Researcher: The binder covers a hydrophobic groove between the target's strands and a helix, with charged side chains along its rim. The target is a DUF3284 domain-containing protein from Jeotgalibacillus.

Target sequence: MGALNQTMVIERPIETVFNETIQMEKSPEIMDQVISVKKLTEGPIGEGTRYEEVRDLGGRKVQSELVVTEFEENQSYAVTSEQNGVKIKFRYTFREEGQNSTFVTFDGTITTEGFARSLFKGMIVRMISKEELFHLQKLKKYIESRTEDTHDENND

Starting 85-residue minibinder: MDDEKLEERFEIVAQKLGSPDDDIRKEKRKAAKRLRKSLKKEKKKNKGDKKKSKEIQDMIKSIDVMMENPEIAMDVLWVIDQFRR

This is the structural model for those sequences.
Amino acid sequence: MGALNQTMVIERPIETVFNETIQMEKSPEIMDQVISVKKLTEGPIGEGTRYEEVRDLGGRKVQSELVVTEFEENQSYAVTSEQNGVKIKFRYTFREEGQNSTFVTFDGTITTEGFARSLFKGMIVRMISKEELFHLQKLKKYIESRTEDTHDENND
Amino acid sequence: MDDEKLEERFEIVAQKLGSPDDDIRKEKRKAAKRLRKSLKKEKKKNKGDKKKSKEIQDMIKSIDVMMENPEIAMDVLWVIDQFRR
Repeated sequence: MGALNQTMVIERPIETVFNETIQMEKSPEIMDQVISVKKLTEGPIGEGTRYEEVRDLGGRKVQSELVVTEFEENQSYAVTSEQNGVKIKFRYTFREEGQNSTFVTFDGTITTEGFARSLFKGMIVRMISKEELFHLQKLKKYIESRTEDTHDENND
Repeated sequence: MDDEKLEERFEIVAQKLGSPDDDIRKEKRKAAKRLRKSLKKEKKKNKGDKKKSKEIQDMIKSIDVMMENPEIAMDVLWVIDQFRR
């Protein structure tokens, strides 16, 4: 199973982009199918942070647990979820492109256990690949619409 | 049949097979078998394309697995939904 990749430039400082990207509890504001996300662990967001996510799946509510598996401030962030031998990992990396621009990469990975579930992995990747992925575009639009543009600071 | 329609039908079949509604059990299996038959015809049309033929064969096997294991159909739908953000 191949990873799904996307790159995007978000016109905001790296700290803003990173801090907004890790706010999983804001997902219902970004994604129509996400009903709720609630942080289950105490303390600041970091490796080992867990969330309860509820999605509307064709009229049914499906609950899953998200686990932060990689957290390097302003550098990388990864979240995993798993159901019945299928694991999904979303990994983001961040790099300054300029003072008010951040280069973001997204890598989606599907891992399956056992022959039965491996049969549909290739089909799912093909279905998803035929649909344009707007994940980073949605994130860009959300971040740029909700945070202050610092470009005006360069009007000297 | 167009590839786009086969994939759309595959998802619809997964939705039916994963549904807990026992009242439509016959309809669920009939839809799955009809798609399976369409996929066999499509595989025949693509004999010269080994990659495409294998993809179609995997789809056929997937339908059989989901008919016997409804929970796997729900897993398929769950994965698809994760990438439709």

Modeller: Every structure and outcome here is computed from a prediction of the interface, not measured. Each design builds on the best design so far, and its mutations carry forward only if predicted binding improves. Mutated residues are the binder's, and the partners they touch are the target's.

Researcher: Take glutamate in place of Gln82, which lies against Arg55 and Ile88 from the binder's fourth helix, and valine in place of Arg85, which brushes Phe134.

Modeller: Predicted binding is sharply reduced, and no reliable complex emerges. A charge beside hydrophobic Ile88 may be costly, though neither mutation is isolated.

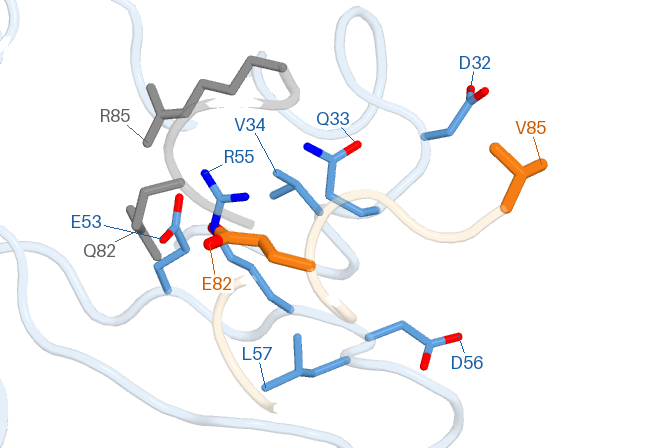
Valine in place of Arg85 and glutamate in place of Gln82, overlaid on the earlier pose near target Gln33 and Arg55, with old side chains gray, new ones orange and target residues blue. Here and below, any dashes link polar atoms that lie close in one sampled model; some don't hold up in repeat predictions, and the text doesn't count them.

Researcher: What about isoleucine in place of Leu77, which grazes Leu57, and asparagine in place of Phe83, which fills a pocket lined by Leu4, Ile88, Phe90, Gly108, Ile110 and Ile128?

Modeller: They greatly reduce predicted binding, leaving the binder's placement uncertain. A small polar amide probably suits that oily pocket poorly.

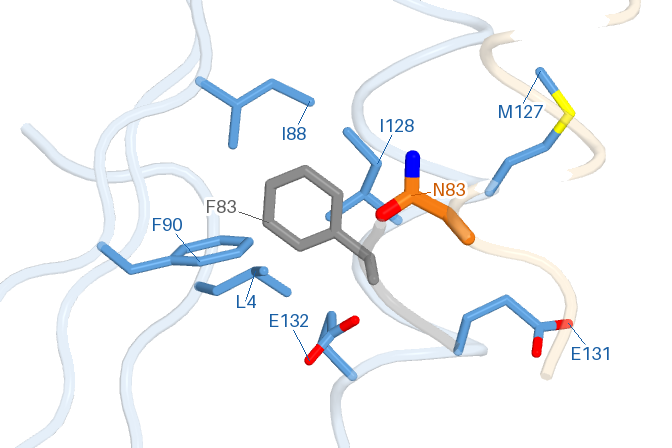
Asparagine in place of Phe83, near target Leu4, Ile88 and Phe90.

Researcher: And tryptophan in place of Phe83, asparagine in place of Asp58, near Leu119, and isoleucine in place of Val79, which touches Val86, Ile88, Ile110 and Ile124?

Modeller: Predicted binding is reduced. Tryptophan additionally reaches Phe106 and Leu133, while isoleucine loses Ile110. Two enlarged side chains may crowd the groove.

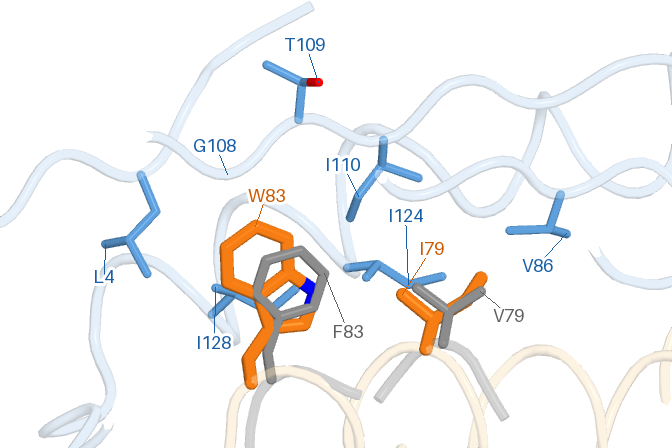
Tryptophan in place of Phe83 and isoleucine in place of Val79, near target Val86 and Ile110.

Researcher: Consider leucine in place of Ile80, which touches Ile124 and Met127, and asparagine in place of Asp81, which forms a salt bridge with Arg55.

Modeller: This improves predicted binding, so both carry forward. Leucine adds Ile128, and asparagine trades the salt bridge for hydrogen bonds to Arg55 and the Asp56 backbone. Unlike aspartate, an amide can donate hydrogen bonds, which may suit this strand, though leucine could also contribute.

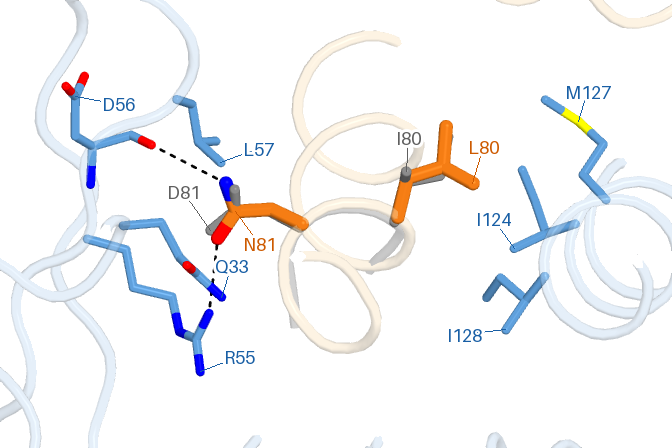
Asparagine in place of Asp81 and leucine in place of Ile80, near target Arg55, Asp56 and Ile128.

Researcher: What of phenylalanine in place of Glu11, near Met127, valine in place of Ile72, against Arg117 and Phe120, and tyrosine in place of Gln82, now hydrogen-bonded to Arg55?

Modeller: The result is reduced predicted binding. Phenylalanine meets Met127 and tyrosine bonds to Glu53 and Ser81, but valine loses Arg117. Binder Met74, Trp78 and Val79 also shed contacts, suggesting a disturbed fit.

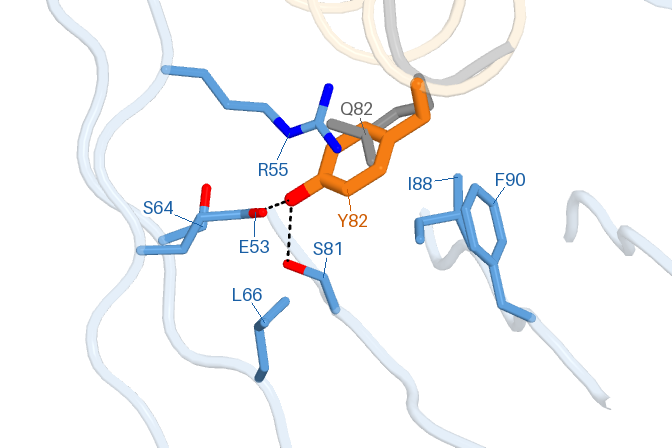
Tyrosine in place of Gln82, near target Glu53, Arg55 and Ser81.

Researcher: Suppose we have leucine in place of Ser19, near Arg60, arginine in place of Asn81, bonded to Arg55, and leucine in place of Phe83 in the pocket.

Modeller: Predicted binding is much reduced, with no dependable pose. Arginine may repel Arg55, and branched leucine may fit the pocket badly.

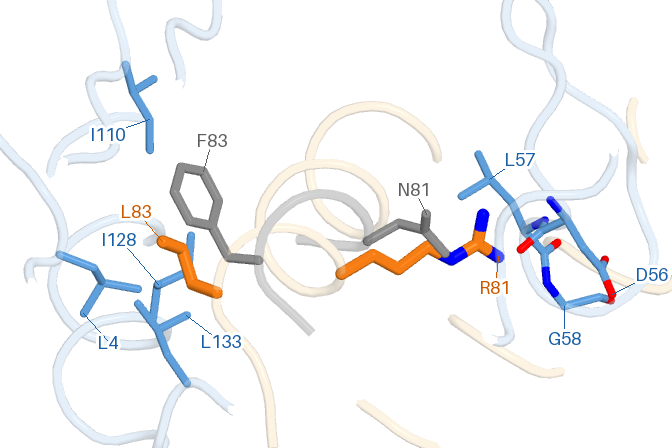
Leucine in place of Phe83 and arginine in place of Asn81, overlaid on the earlier pose near target Asp56 and Ile110.

Researcher: How about glutamate in place of Pro20, a loop residue against Arg60, and alanine in place of Val79 in the groove?

Modeller: Together they reduce predicted binding. Glutamate gains a salt bridge with Arg60, but alanine scarcely reaches the groove, and binder Asn81 and Gln82 lose hydrogen bonds. Those losses may outweigh the gain here.

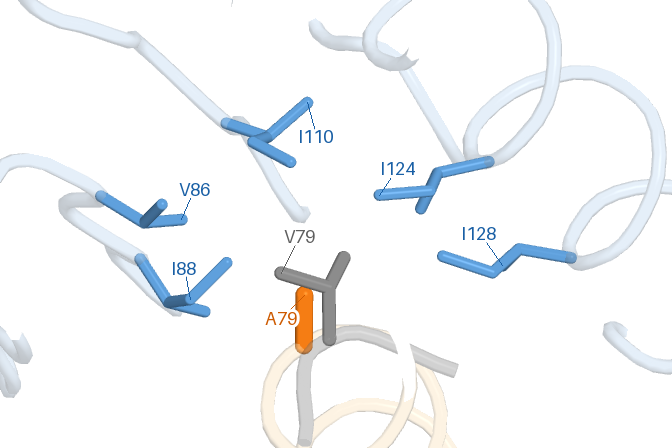
Alanine in place of Val79, near target Val86, Ile88 and Ile124.

Researcher: Now alanine in place of Gly18, whose backbone bonds to Arg60, proline in place of Asp75, partner of Asn84 and Arg117, and alanine in place of Leu80, against Ile124, Met127 and Ile128?

Modeller: There is a large reduction in predicted binding, and no trustworthy complex. Proline may distort the fourth helix, while shortening Leu80 probably removes useful packing.

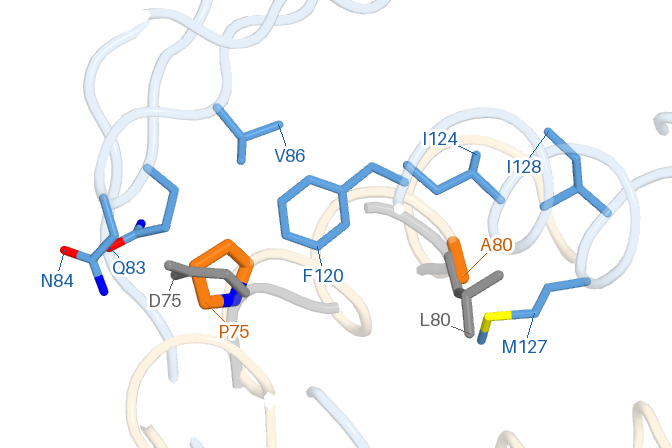
Proline in place of Asp75 and alanine in place of Leu80, near target Asn84 and Met127.

Researcher: Take aspartate in place of Glu7, which pairs with Arg126 and Lys130, phenylalanine in place of Met74, against Leu57 and Arg60, and glutamine in place of Phe83 in the pocket.

Modeller: Predicted binding is strongly reduced, and the binder cannot be placed reliably. Another amide in the hydrophobic pocket is a plausible cause.

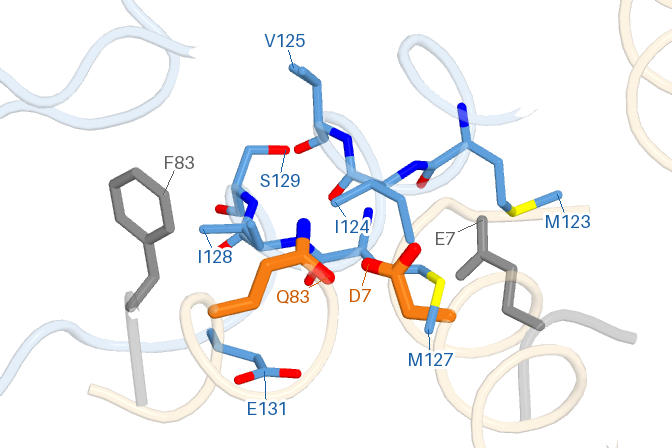
Glutamine in place of Phe83 and aspartate in place of Glu7, overlaid on the earlier pose near target Met127 and Ile128.

Researcher: What about aspartate in place of Pro20, beside Arg60, glutamate in place of Ile72, against Arg117 and Phe120, and asparagine in place of Arg84, which pairs with Glu131?

Modeller: That design has reduced predicted binding. The acids form salt bridges with Arg60 and Arg117, while asparagine bonds to Gln33 but loses Glu131. Exposed charge pairs may not repay the lost packing and bridge.

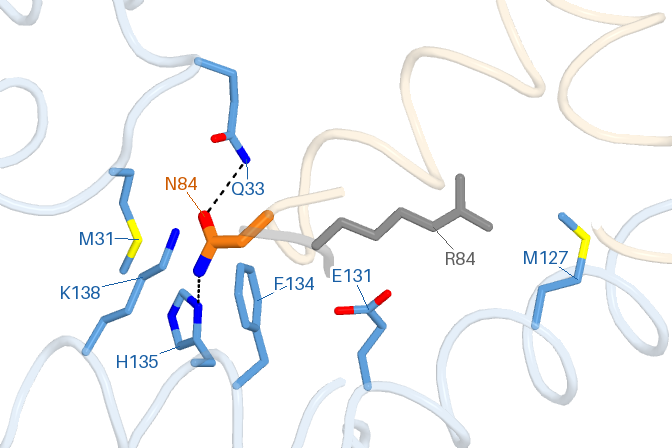
Asparagine in place of Arg84, near target Gln33 and Glu131.

Researcher: And isoleucine in place of Val76, touching Phe120 and Ile124, with leucine in place of Trp78, which spans strand residues including Ser64, Ser81 and Ile88?

Modeller: Predicted binding is reduced. Isoleucine keeps valine's partners, but leucine reaches only Leu57, Val62 and Gln83. The broad tryptophan ring probably covers the sheet better.

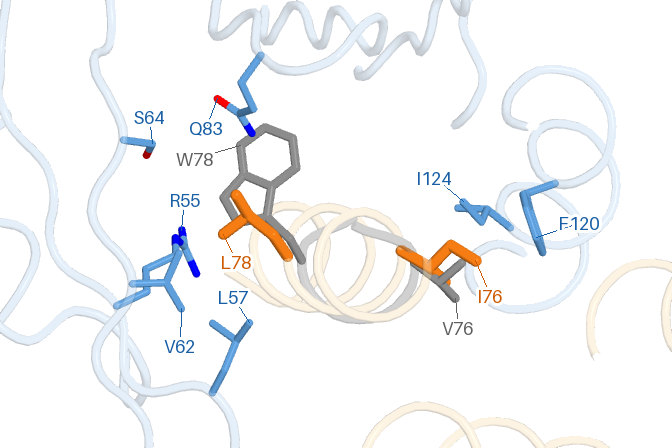
Leucine in place of Trp78 and isoleucine in place of Val76, near target Leu57, Gln83 and Phe120.

Researcher: Consider phenylalanine in place of Glu7, paired with Arg126 and Lys130, tryptophan in place of Glu71, grazing Arg117, and glutamate in place of Gln82, against Arg55 and Ile88.

Modeller: These reduce predicted binding severely, leaving no credible pose. Phenylalanine cannot form salt bridges, and glutamate at 82 is again suspect, though never tested alone.

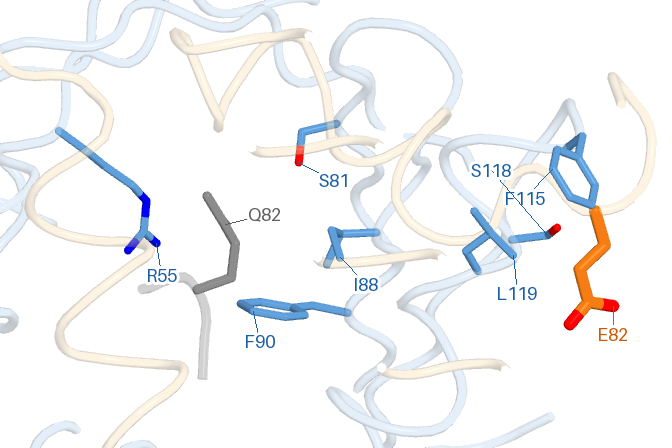
Glutamate in place of Gln82, overlaid on the earlier pose near target Arg55 and Ile88.

Researcher: What of alanine in place of Gly18 and glutamate in place of Pro20, both contacting Arg60, with methionine in place of Phe83 in the pocket?

Modeller: Predicted binding is improved, making this the best design so far. Alanine and glutamate only skim Arg60, while methionine nestles against Phe90, Gly108, Ile110 and Ile128. Binder Trp78 and Gln82 gain hydrogen bonds to target Ser64 and Glu53, respectively. Flexible, unbranched methionine may let the helix settle, but its share is not isolated.

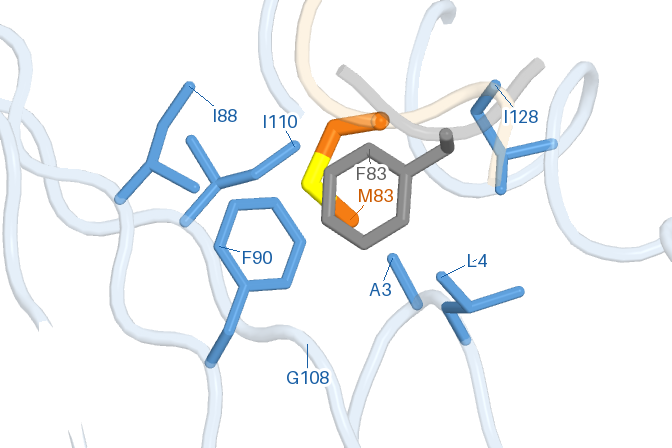
Methionine in place of Phe83, near target Phe90, Ile110 and Ile128.

Researcher: How about leucine in place of Val76, now touching Phe120, and aspartate in place of Asn81, bonded to Arg55 and Asp56?

Modeller: The pair greatly reduces predicted binding. Leucine adds Ile124, and aspartate restores the Arg55 salt bridge but loses the Asp56 backbone bond. That fits a preference for the amide, although extra bulk at 76 may also hurt.

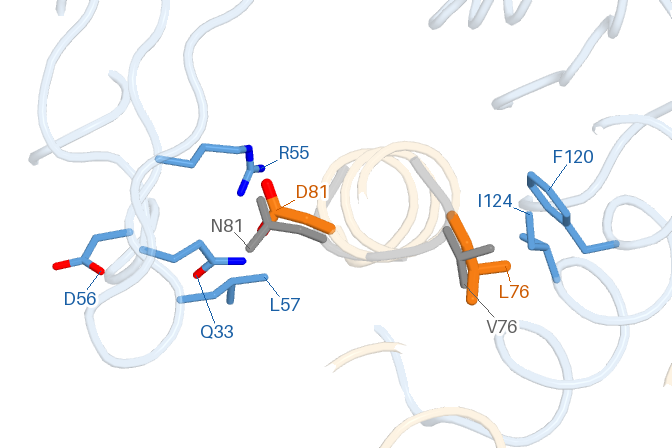
Aspartate in place of Asn81 and leucine in place of Val76, near target Arg55, Asp56 and Phe120.

Researcher: Take tyrosine in place of Phe10, against Met123, aspartate in place of Glu55, paired with Arg126, and tyrosine in place of Ile72, against Arg117 and Phe120.

Modeller: Predicted binding is essentially unchanged, so none is kept. Binder Tyr10 retains Met123, Tyr72 adds a bond to the Ala116 backbone, and the shorter aspartate loses its salt bridge. Gains and losses may cancel.

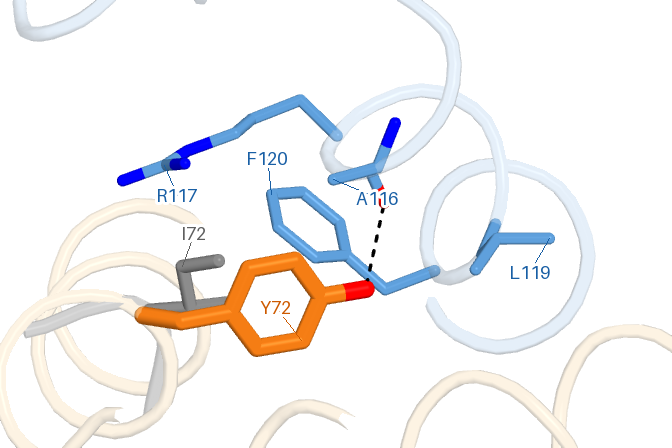
Tyrosine in place of Ile72, near target Ala116, Arg117 and Phe120.

Researcher: And isoleucine in place of Leu17, which has no steady partner, glutamine in place of Glu71, grazing Arg117, and alanine in place of Val79 in the groove?

Modeller: Here predicted binding is improved, and all three carry forward. None makes firm contact, though binder Glu20, Val65 and Met83 now rest against target Arg60, Leu119 and Ile88, respectively. The contacts do not clearly explain the gain. Alanine at 79 earlier accompanied a reduction, so context seems to matter.

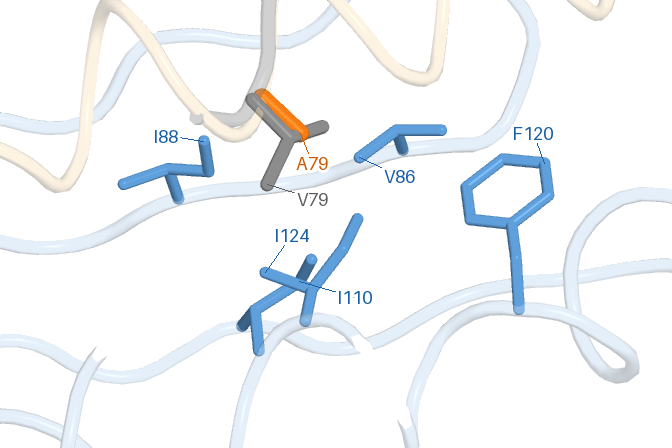
Alanine in place of Val79, near target Val86, Ile110 and Phe120.

Researcher: Suppose we have glutamine in place of Glu7 and asparagine in place of Glu55, both paired with Arg126, plus lysine in place of Phe10, against Met123.

Modeller: Predicted binding is steeply reduced, with no reliable arrangement. Neutralizing both acids and swapping a ring for a positive charge probably spoils the match to this basic, partly oily target helix.

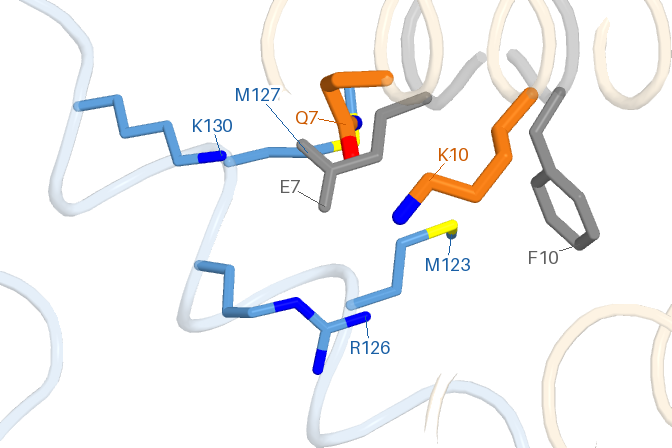
Glutamine in place of Glu7 and lysine in place of Phe10, near target Met123, Arg126 and Lys130.

Researcher: What about glutamine in place of Ile72, touching Phe120, and valine in place of Met83, touching Ile88, Phe90, Gly108 and Ile128?

Modeller: They leave predicted binding greatly reduced. Glutamine keeps Phe120, while valine gains Ile110 but loses Phe90 and Gly108. It is probably too short for the pocket, though polarity at 72 may contribute.

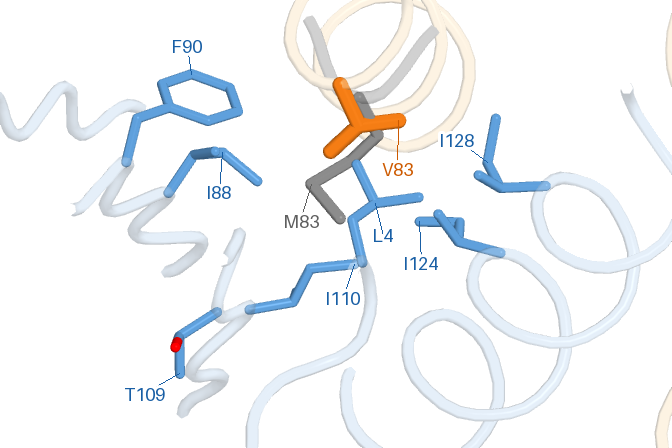
Valine in place of Met83, near target Ile88, Phe90 and Ile110.

Researcher: Which design is best overall?

Modeller: The one carrying Ile17, Ala18, Glu20, Gln71, Ala79, Leu80, Asn81 and Met83. Its predicted binding is greatly improved over the start, and its interface is modelled with confidence.

Its sequence: MDDEKLEERFEIVAQKIASEDDDIRKEKRKAAKRLRKSLKKEKKKNKGDKKKSKEIQDMIKSIDVMMENPQIAMDVLWALNQMRR

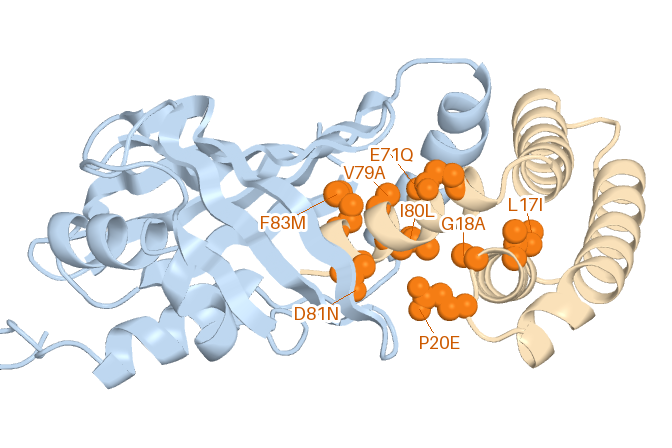
The whole final complex, with the target pale blue, the binder pale orange and side chains that differ from the start as orange spheres.

Researcher: What does this target want from a binder?

Modeller: The predictions favor an interface carried by the binder's fourth helix: methionine at 83 in the hydrophobic pocket, tryptophan at 78 across the strands, and leucine at 80 against the target helix. They favor neutral amides at 81 and 82, bonding around target Arg55, and aspartate at 75 for Asn84 and Arg117. At the rim, binder Glu7, Glu20 and Glu55 meet positive charges, while binder Phe10 and Ile72 cover target Met123 and Phe120.

They disfavor polar, branched aliphatic or oversized side chains at 83, charges at 81 and 82, a smaller residue at 78, and proline within that helix. Because the mutations come in groups, each preference remains an inference.